Nanobody design against a GIY-YIG nuclease family protein

A loop phenylalanine was the most distinctive residue of this site on a GIY-YIG nuclease family protein from Pseudomonadota. The starting nanobody gathered side chains around it, while its CDR3 loop reached a patch of aromatic and charged residues. All structures and binding outcomes here came from computational prediction, not measurement.

Target sequence: MTSETPGPKRTDGWVYVLSNPAWPGYVKVGSSLDARDRLRSYQTSSPFRDYTLECLVQVPDRRGFERSLHTALEGHRVGHTEWFRVHPQDVRNILNDMNKELP

Starting nanobody: QVQLVESGGGLVQPGGSLRLSCVDSRSYIRLSITNWYRQAPGKERELVAALDITGRTYYADSVKGRFTISRDNAKNTVYLQMRDLKPEDTAVYYCNLTSPEFDDGGPWGQGTQVTVSS

This is the structural model for those sequences.
Amino acid sequence: MTSETPGPKRTDGWVYVLSNPAWPGYVKVGSSLDARDRLRSYQTSSPFRDYTLECLVQVPDRRGFERSLHTALEGHRVGHTEWFRVHPQDVRNILNDMNKELP
Amino acid sequence: QVQLVESGGGLVQPGGSLRLSCVDSRSYIRLSITNWYRQAPGKERELVAALDITGRTYYADSVKGRFTISRDNAKNTVYLQMRDLKPEDTAVYYCNLTSPEFDDGGPWGQGTQVTVSS
């Protein structure tokens, strides 16, 4: 048997926005099936990784929503990373507008 | 390949002092946590000191009170002042930068050897 049929993939989950006082004016944007676990993993790494959860949104299509947020922030993207040079309040405003438009 | 240059290592007697320098040719030190690691033969690399852009510092317990990290932004340089050096401080010392510019993987220097021998 050369192929396997995996079980249904989960599309729902969380989109999160993190900041860190080590880098004021920057946020990191990602998505996860389990945002609590993801945040915990960020917090237990090296010194100065005292991340702050700025926004957390539960959505039916986490990767699609993350992609939409990345697109909205693309002009602020730091290189090829998932970091963006924006203030957290601006991202919260964008997220609130995007969340109001969810079906 | 080499984006950071460490210098200032050498051979010293126990109780001596050295000041290591880490120079960033692309001026990212102002935007980064600067980390000093060391690696002794046969041991894993360990973090000994760090300095973030806001001035917060970290020191490993084994070096507290003896090592001081500082930054000169005008020279794009971070220093590690090492005092009261002990044989167990013998290692290659590396600097490394962490910032959003590098996501989770910033540049490393080539290392500078510190040897403390009686």
């Amino acid at each position: 048997m050369t192929s396997e049929t995996p079980g249904p993939k989960r599309t729902d989950g969380w989109v999160y926005v993190l900041s860190n006082p080590a880098w004021p004016g920057y946020v990191k944007v990602g998505s996860s099936l389990d945002a609590r676990d993801r945040l915990r993993s960020y917090q237990t790494s090296s010194p100065f990784r005292d991340y702050t959860l700025e926004c957390l949104v539960q959505v039916p299509d986490r990767r699609g929503f993350e992609r939409s947020l990345h697109t909205a922030l693309e002009g602020h993207r730091v290189g090829h990373t998932e970091w963006f040079r924006v203030h957290p309040q601006d991202v919260r405003n964008i997220l609130n507008d995007m969340n109001k438009e969810l079906p | 390949q080499v984006q950071l240059v460490e210098s200032g290592g050498g051979l010293v007697q126990p109780g001596g002092s050295l000041r290591l320098s880490c120079v960033d040719s692309r001026s990212y030190i102002r935007l980064s946590i600067t980390n000093w690691y060391r690696q002794a033969p046969g041991k894993e690399r360990e973090l000994v000191a760090a300095l973030d852009i806001t001035g917060r510092t970290y020191y490993a317990d084994s070096v507290k009170g003896r090592f001081t990290i500082s930054r000169d932004n005008a020279k794009n340089t971070v220093y590690l002042q090492m005092r009261d050096l002990k044989p167990e401080d013998t290692a290659v010392y590396y600097c490394n930068l962490t910032s959003p510019e590098f996501d989770d993987g910033g540049p490393w220097g080539q290392g500078t050897q510190v040897t403390v021998s009686s």

Numbering runs sequentially along each chain, without an antibody scheme. Every change was made in the binder, and each trial was built on and compared with the best design so far, called the reference.

1. R56I+D104Y replaced two charged residues. R56 lay against target F48 and formed a salt bridge with target D50, while D104 paired with target K28 and R49. Predicted binding was greatly reduced, and no reliable pose emerged. Losing the salt bridges was a plausible cause, though neither change was tested alone.

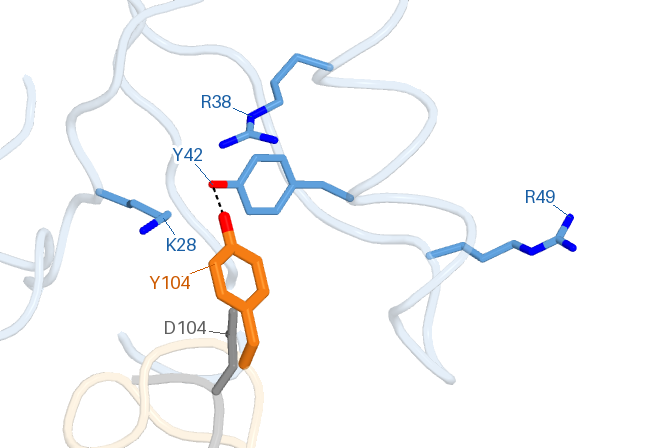
D104Y is shown with the old side chain gray, the new one orange, and target K28, R38, Y42 and R49 blue. Dashes in these pictures mark polar contacts in a single prediction; the discussion ignores those that don't recur across predictions.

2. D52G+P100R+D104N altered contacts with target A22 and F48 (from D52), W23, Y26 and W83 (from P100), and K28 and R49 (from D104). The variant was expected to be a much weaker binder and could not be placed with confidence. Arginine may have fitted poorly among the aromatic rings, but any of the changes could have contributed.

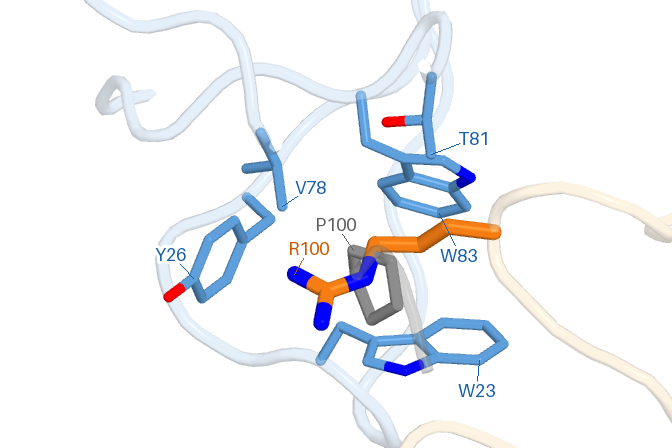
P100R is shown with target W23, Y26, V78, T81 and W83.

3. D52V changed only the CDR2 aspartate resting against target A22 and F48. It was predicted to be very harmful, leaving the pose uncertain. Despite its nonpolar neighbours, this position seemed ill suited to a branched, hydrophobic side chain.

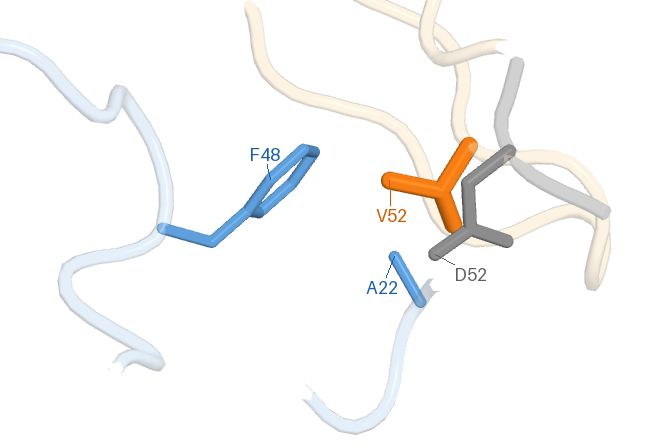
D52V appears beside target A22 and F48.

4. S32G+Y58F+P100G replaced a serine that grazed target W23, a tyrosine against target P47 and F48, and the proline among the target's aromatic rings. Predicted binding was sharply reduced, with no dependable pose. The glycines may have loosened their loops, and P100G also removed a ring that supplied packing.

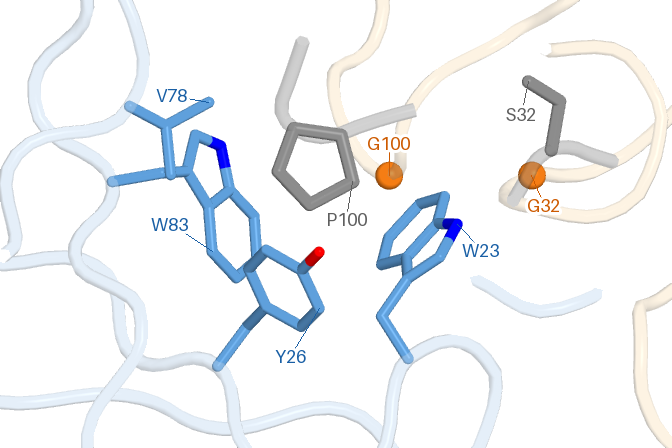
P100G and S32G are laid onto the earlier design's pose, with target W23, Y26, V78 and W83.

5. S32I+E101L+D103L made three polar positions hydrophobic. S32 brushed target W23, E101 met target V78, and D103 paired with target K28 while touching target T81. A far weaker binder was expected, and its placement was unresolved. Leucine could not balance the lysine's charge, which may account for part of the loss.

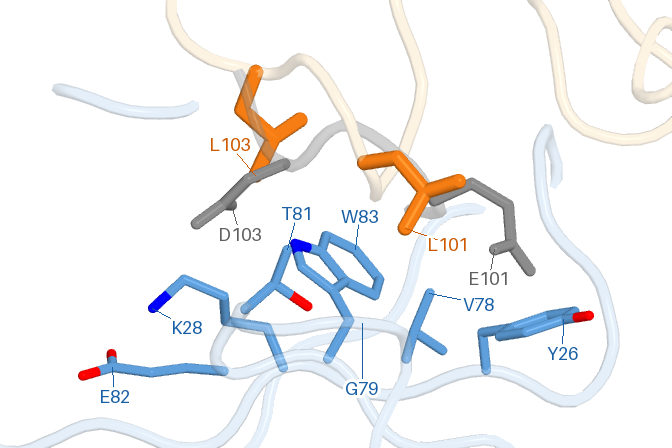
D103L and E101L are shown with target Y26, K28, V78, G79, T81, E82 and W83.

6. I53T exchanged a CDR2 isoleucine that leaned on target A22 and P24. Predicted binding was improved, and this became the reference. The threonine formed a hydrogen bond to the backbone of target A22, probably a better match than hydrophobic contact alone. The gain came even though binder D52 now sat near the like charge of target D50.

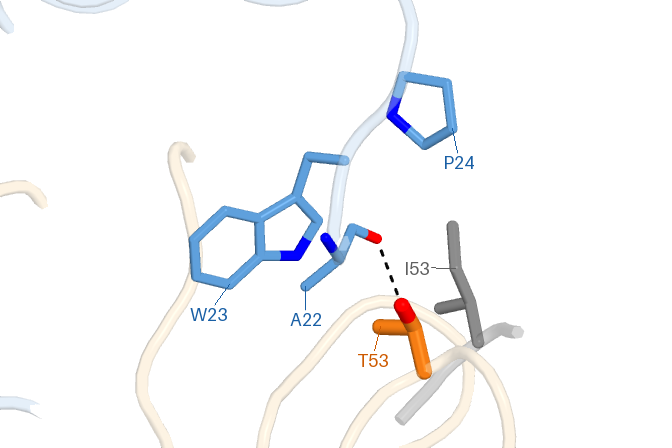
I53T appears with target A22, W23 and P24.

7. I33H+D103P replaced the CDR1 isoleucine touching target A22, W23 and F48, and the aspartate that paired with target K28 beside T81 and E82. The combination was predicted to be severely harmful and gave no trustworthy pose. It plausibly disturbed both hydrophobic packing and charge pairing.

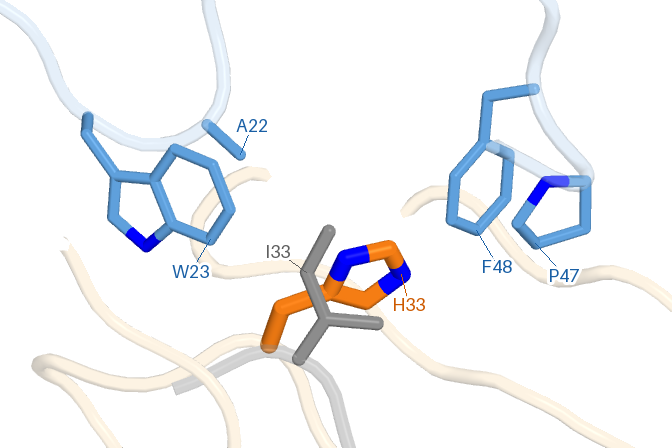
I33H is shown with target A22, W23, P47 and F48.

8. T53L+T57P changed the threonine bonded to target A22 and another that only skimmed target F48. Predicted binding was reduced. L53 contacted target A22 and W23 without the hydrogen bond, and P57 stayed peripheral. Binder D103 gained contact with target W83, but binder I33 and T98 lost target A22 and W23, respectively. The missing bond may have mattered, as may proline's constraint on the backbone.

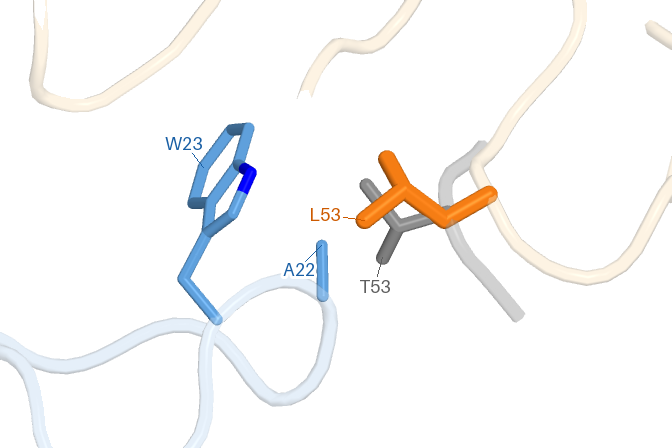
T53L appears beside target A22 and W23.

9. Y58I+D103Y+D104S replaced the tyrosine against target P47 and F48 and both aspartates paired with target K28. The result was expected to be a much weaker binder. I58 kept the tyrosine's partners, but Y103 retained only target T81 and S104 made no lasting contact. Binder L47 and P100 also lost contacts. Leaving target K28 without an acidic partner was a likely cause.

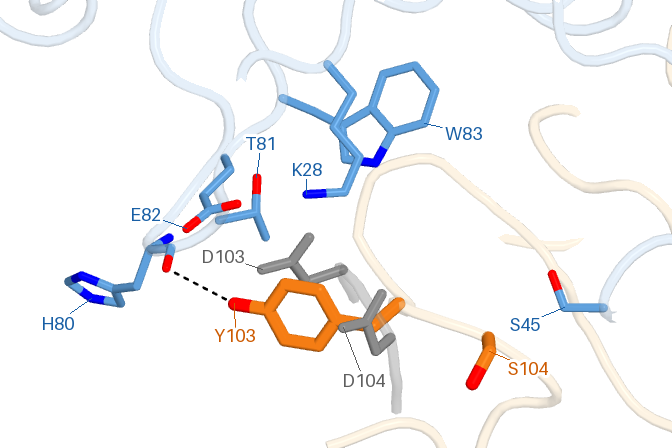
D103Y and D104S are shown with target K28, S45, H80, T81, E82 and W83.

10. Y58K+D103N changed the same tyrosine and the aspartate that paired with target K28 near the acidic E82. Predicted binding was essentially unchanged, so the reference stayed. K58 added a hydrogen bond to the target's P47 backbone, and N103 bonded to target K28 and the E82 backbone. Binder E101 and D104 gained polar contacts, while T98 and P100 lost contacts. Gains and losses apparently cancelled.

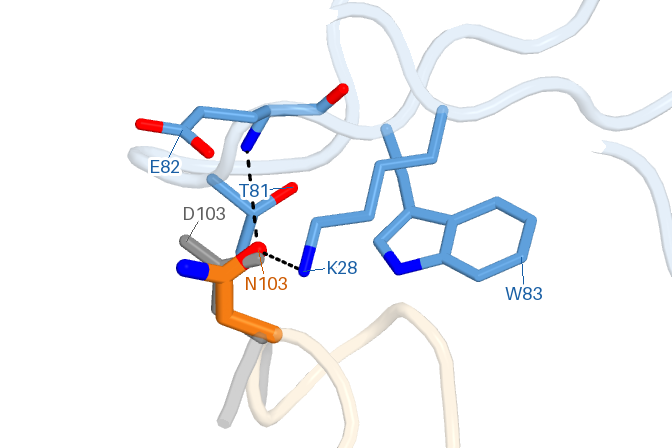
D103N appears with target K28, T81, E82 and W83.

11. D52S+S99A+E101A shortened three side chains. D52 touched target F48 close to target D50, S99 lay against target W23, and E101 met target V78. The set was predicted to be helpful and was carried forward. S52 kept the F48 contact, the alanines hardly reached the target, and binder P100 lost target V78. Relief of repulsion from target D50 was a reasonable explanation, although D52S was not isolated.

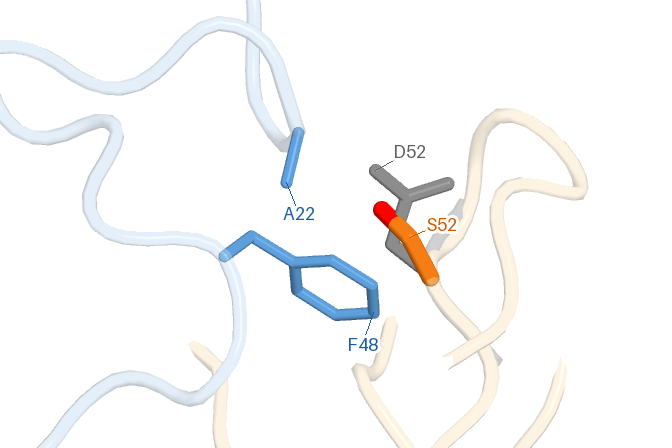
D52S is shown beside target A22 and F48.

12. Y58K+T98E replaced the tyrosine on target P47 and F48 and a CDR3 threonine on target W23. Expected to be a stronger binder, the variant became the reference. K58 bonded to the target's P47 backbone and still touched F48, though near the like charge of R49. E98 kept target W23 and added a hydrogen bond to target S46, while binder N35 met target P47. A broader hold on this target loop probably helped, but the credit belonged to the pair.

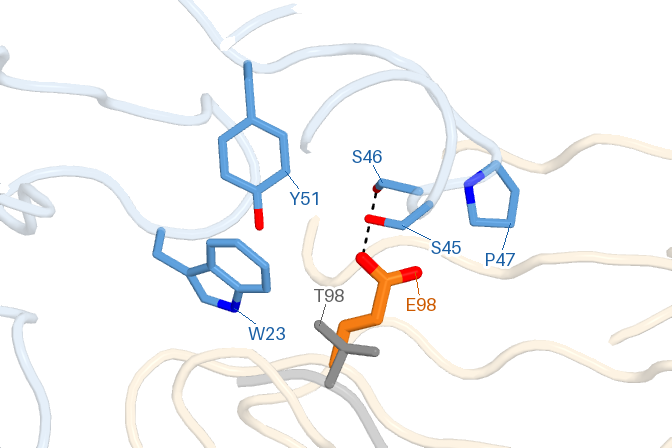
T98E appears with target W23, S45, S46, P47 and Y51.

13. I33H, this time alone, replaced the isoleucine spanning target A22, W23 and F48. Predicted binding was reduced. Histidine kept both aromatic contacts, but it and binder T53 no longer packed against target A22, and new contacts from binder T53 and P100 did not compensate. A flat, polar ring seemed to fill this nonpolar spot less well.

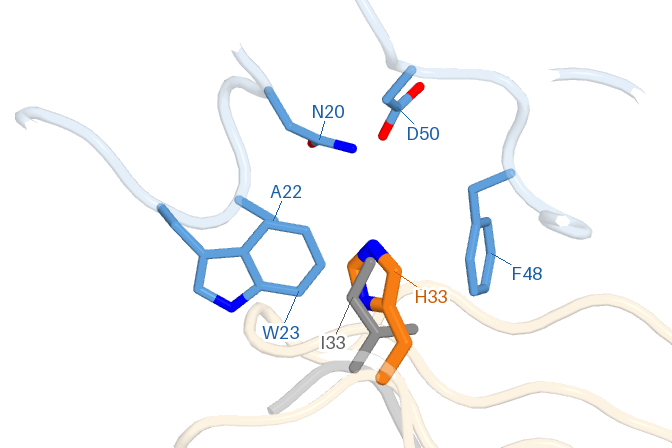
I33H is shown with target N20, A22, W23, F48 and D50.

14. S52M+E98T+D103Q changed the serine against target F48, the glutamate on target W23 and S46, and the aspartate engaging target K28, T81 and E82. Together they were predicted to be very harmful, and no pose was credible. Crowding at position 52, shorter reach at 98 and lost charge at 103 were all possible causes.

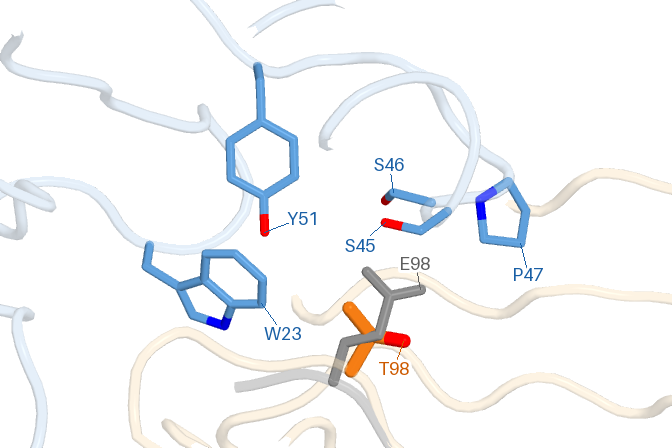
E98T is laid onto the earlier design's pose, with target W23, S45, S46, P47 and Y51.

15. E98M+D103N neutralized the residues bonded to target S46 and K28, respectively. Predicted binding was about the same, and neither change was kept. M98 lay against target W23 and S46 without a hydrogen bond, while N103 hydrogen-bonded to target K28. Binder D104 lost a salt bridge to target R38 but bonded to target Y51 and W83. Reach may therefore have mattered more than charge at position 98.

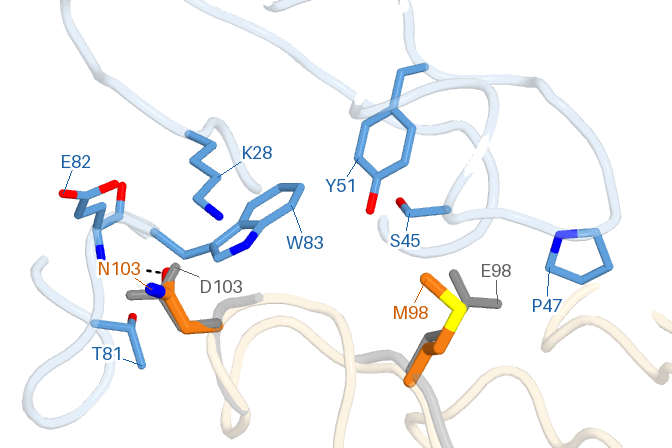
E98M and D103N appear with target K28, S45, P47, Y51, T81, E82 and W83.

16. A50R+L51W+D103T replaced an alanine against target F48, a leucine that scarcely reached that ring, and an aspartate paired with target K28. A far weaker binder was expected, with no convincing placement. The bulky CDR2 side chains may have obstructed target F48, though D103T could also have contributed.

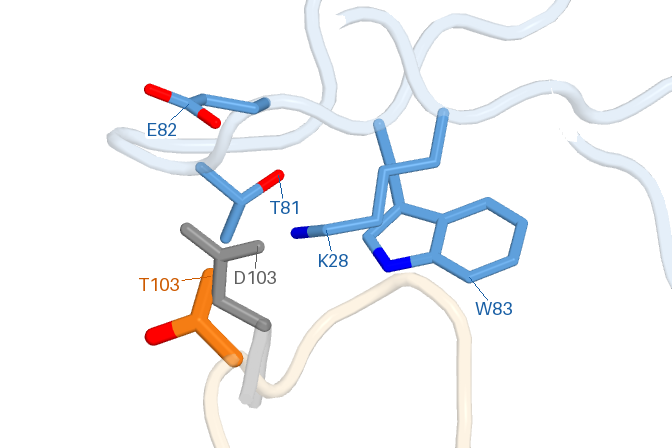
D103T is shown with target K28, T81, E82 and W83.

17. A50Y changed only that alanine beside target F48. Predicted binding was greatly reduced, and the pose was again uncertain. This suggested that the small side chain left room for the target's ring, in keeping with the trial containing A50R.

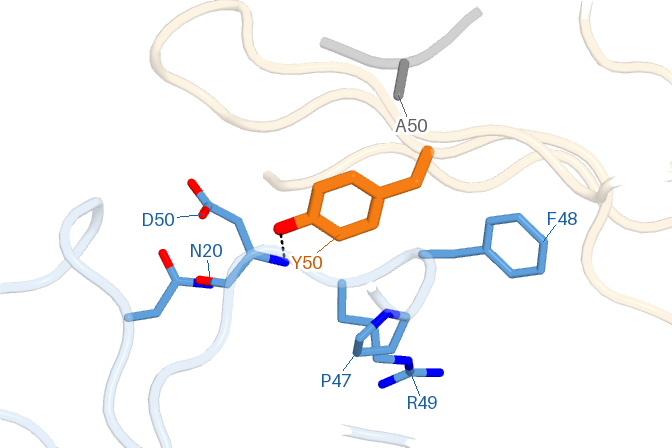
A50Y appears with target N20, P47, F48, R49 and D50.

18. T53W+T57F put aromatic rings in place of the threonines that bonded to target A22 and grazed target F48. The pair was predicted to be strongly harmful. Yet W53 retained both packing and a backbone hydrogen bond with target A22, and F57 remained marginal. The contacts did not explain the loss.

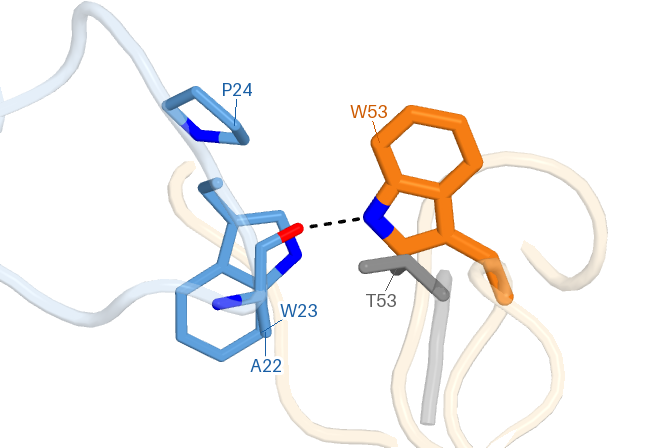
T53W is shown with target A22, W23 and P24.

19. L31T+D103N changed a CDR1 leucine whose backbone bonded to target W23, and the aspartate engaging target K28, T81 and E82. The pair was predicted to be harmless but brought no clear gain, so the reference stood. T31 kept the bond, as a backbone interaction would allow. N103 held target T81 and E82 but lost K28, and binder D104 lay near the like charge of target E82. The salt bridge from position 103 thus appeared dispensable.

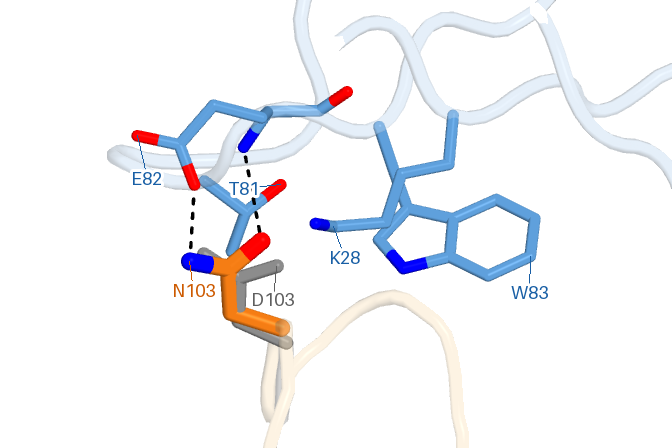
D103N appears beside target K28, T81, E82 and W83.

The best design carried D52S+I53T+Y58K+T98E+S99A+E101A, accumulated in trials 6, 11 and 12. It was expected to be a much stronger binder than the starting nanobody, and its interface was modelled with confidence.

Final nanobody: QVQLVESGGGLVQPGGSLRLSCVDSRSYIRLSITNWYRQAPGKERELVAALSTTGRTKYADSVKGRFTISRDNAKNTVYLQMRDLKPEDTAVYYCNLEAPAFDDGGPWGQGTQVTVSS

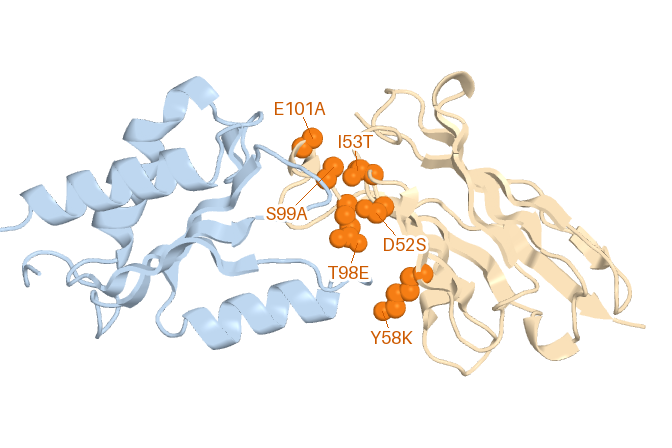
The final complex shows the target in pale blue and the binder in pale orange, with side chains that differ from the start as orange spheres.

For this target, the predictions favored a snug fit around its W23 and F48. Hydrophobic binder I33 spanned both rings, while small A50 and small, polar S52 lay against F48. Binder R56 covered that ring too and paired with target D50, and binder P100 sat among target W23, Y26 and W83.

Around this core they favored polar contacts: threonine at 53 for the target's A22 backbone, and lysine at 58 for its P47 backbone, together with a long side chain at 98, glutamate or methionine, reaching target S46. Binder D104 paired with target K28 and R38, while position 103 accepted aspartate or asparagine.

The clearest things to avoid, from single changes, were histidine at 33, tyrosine at 50 and valine at 52. Larger residues at 53, other substitutions tried at 103, and replacement of R56, P100 or D104 also accompanied weaker predicted binding, but were tested only in combination.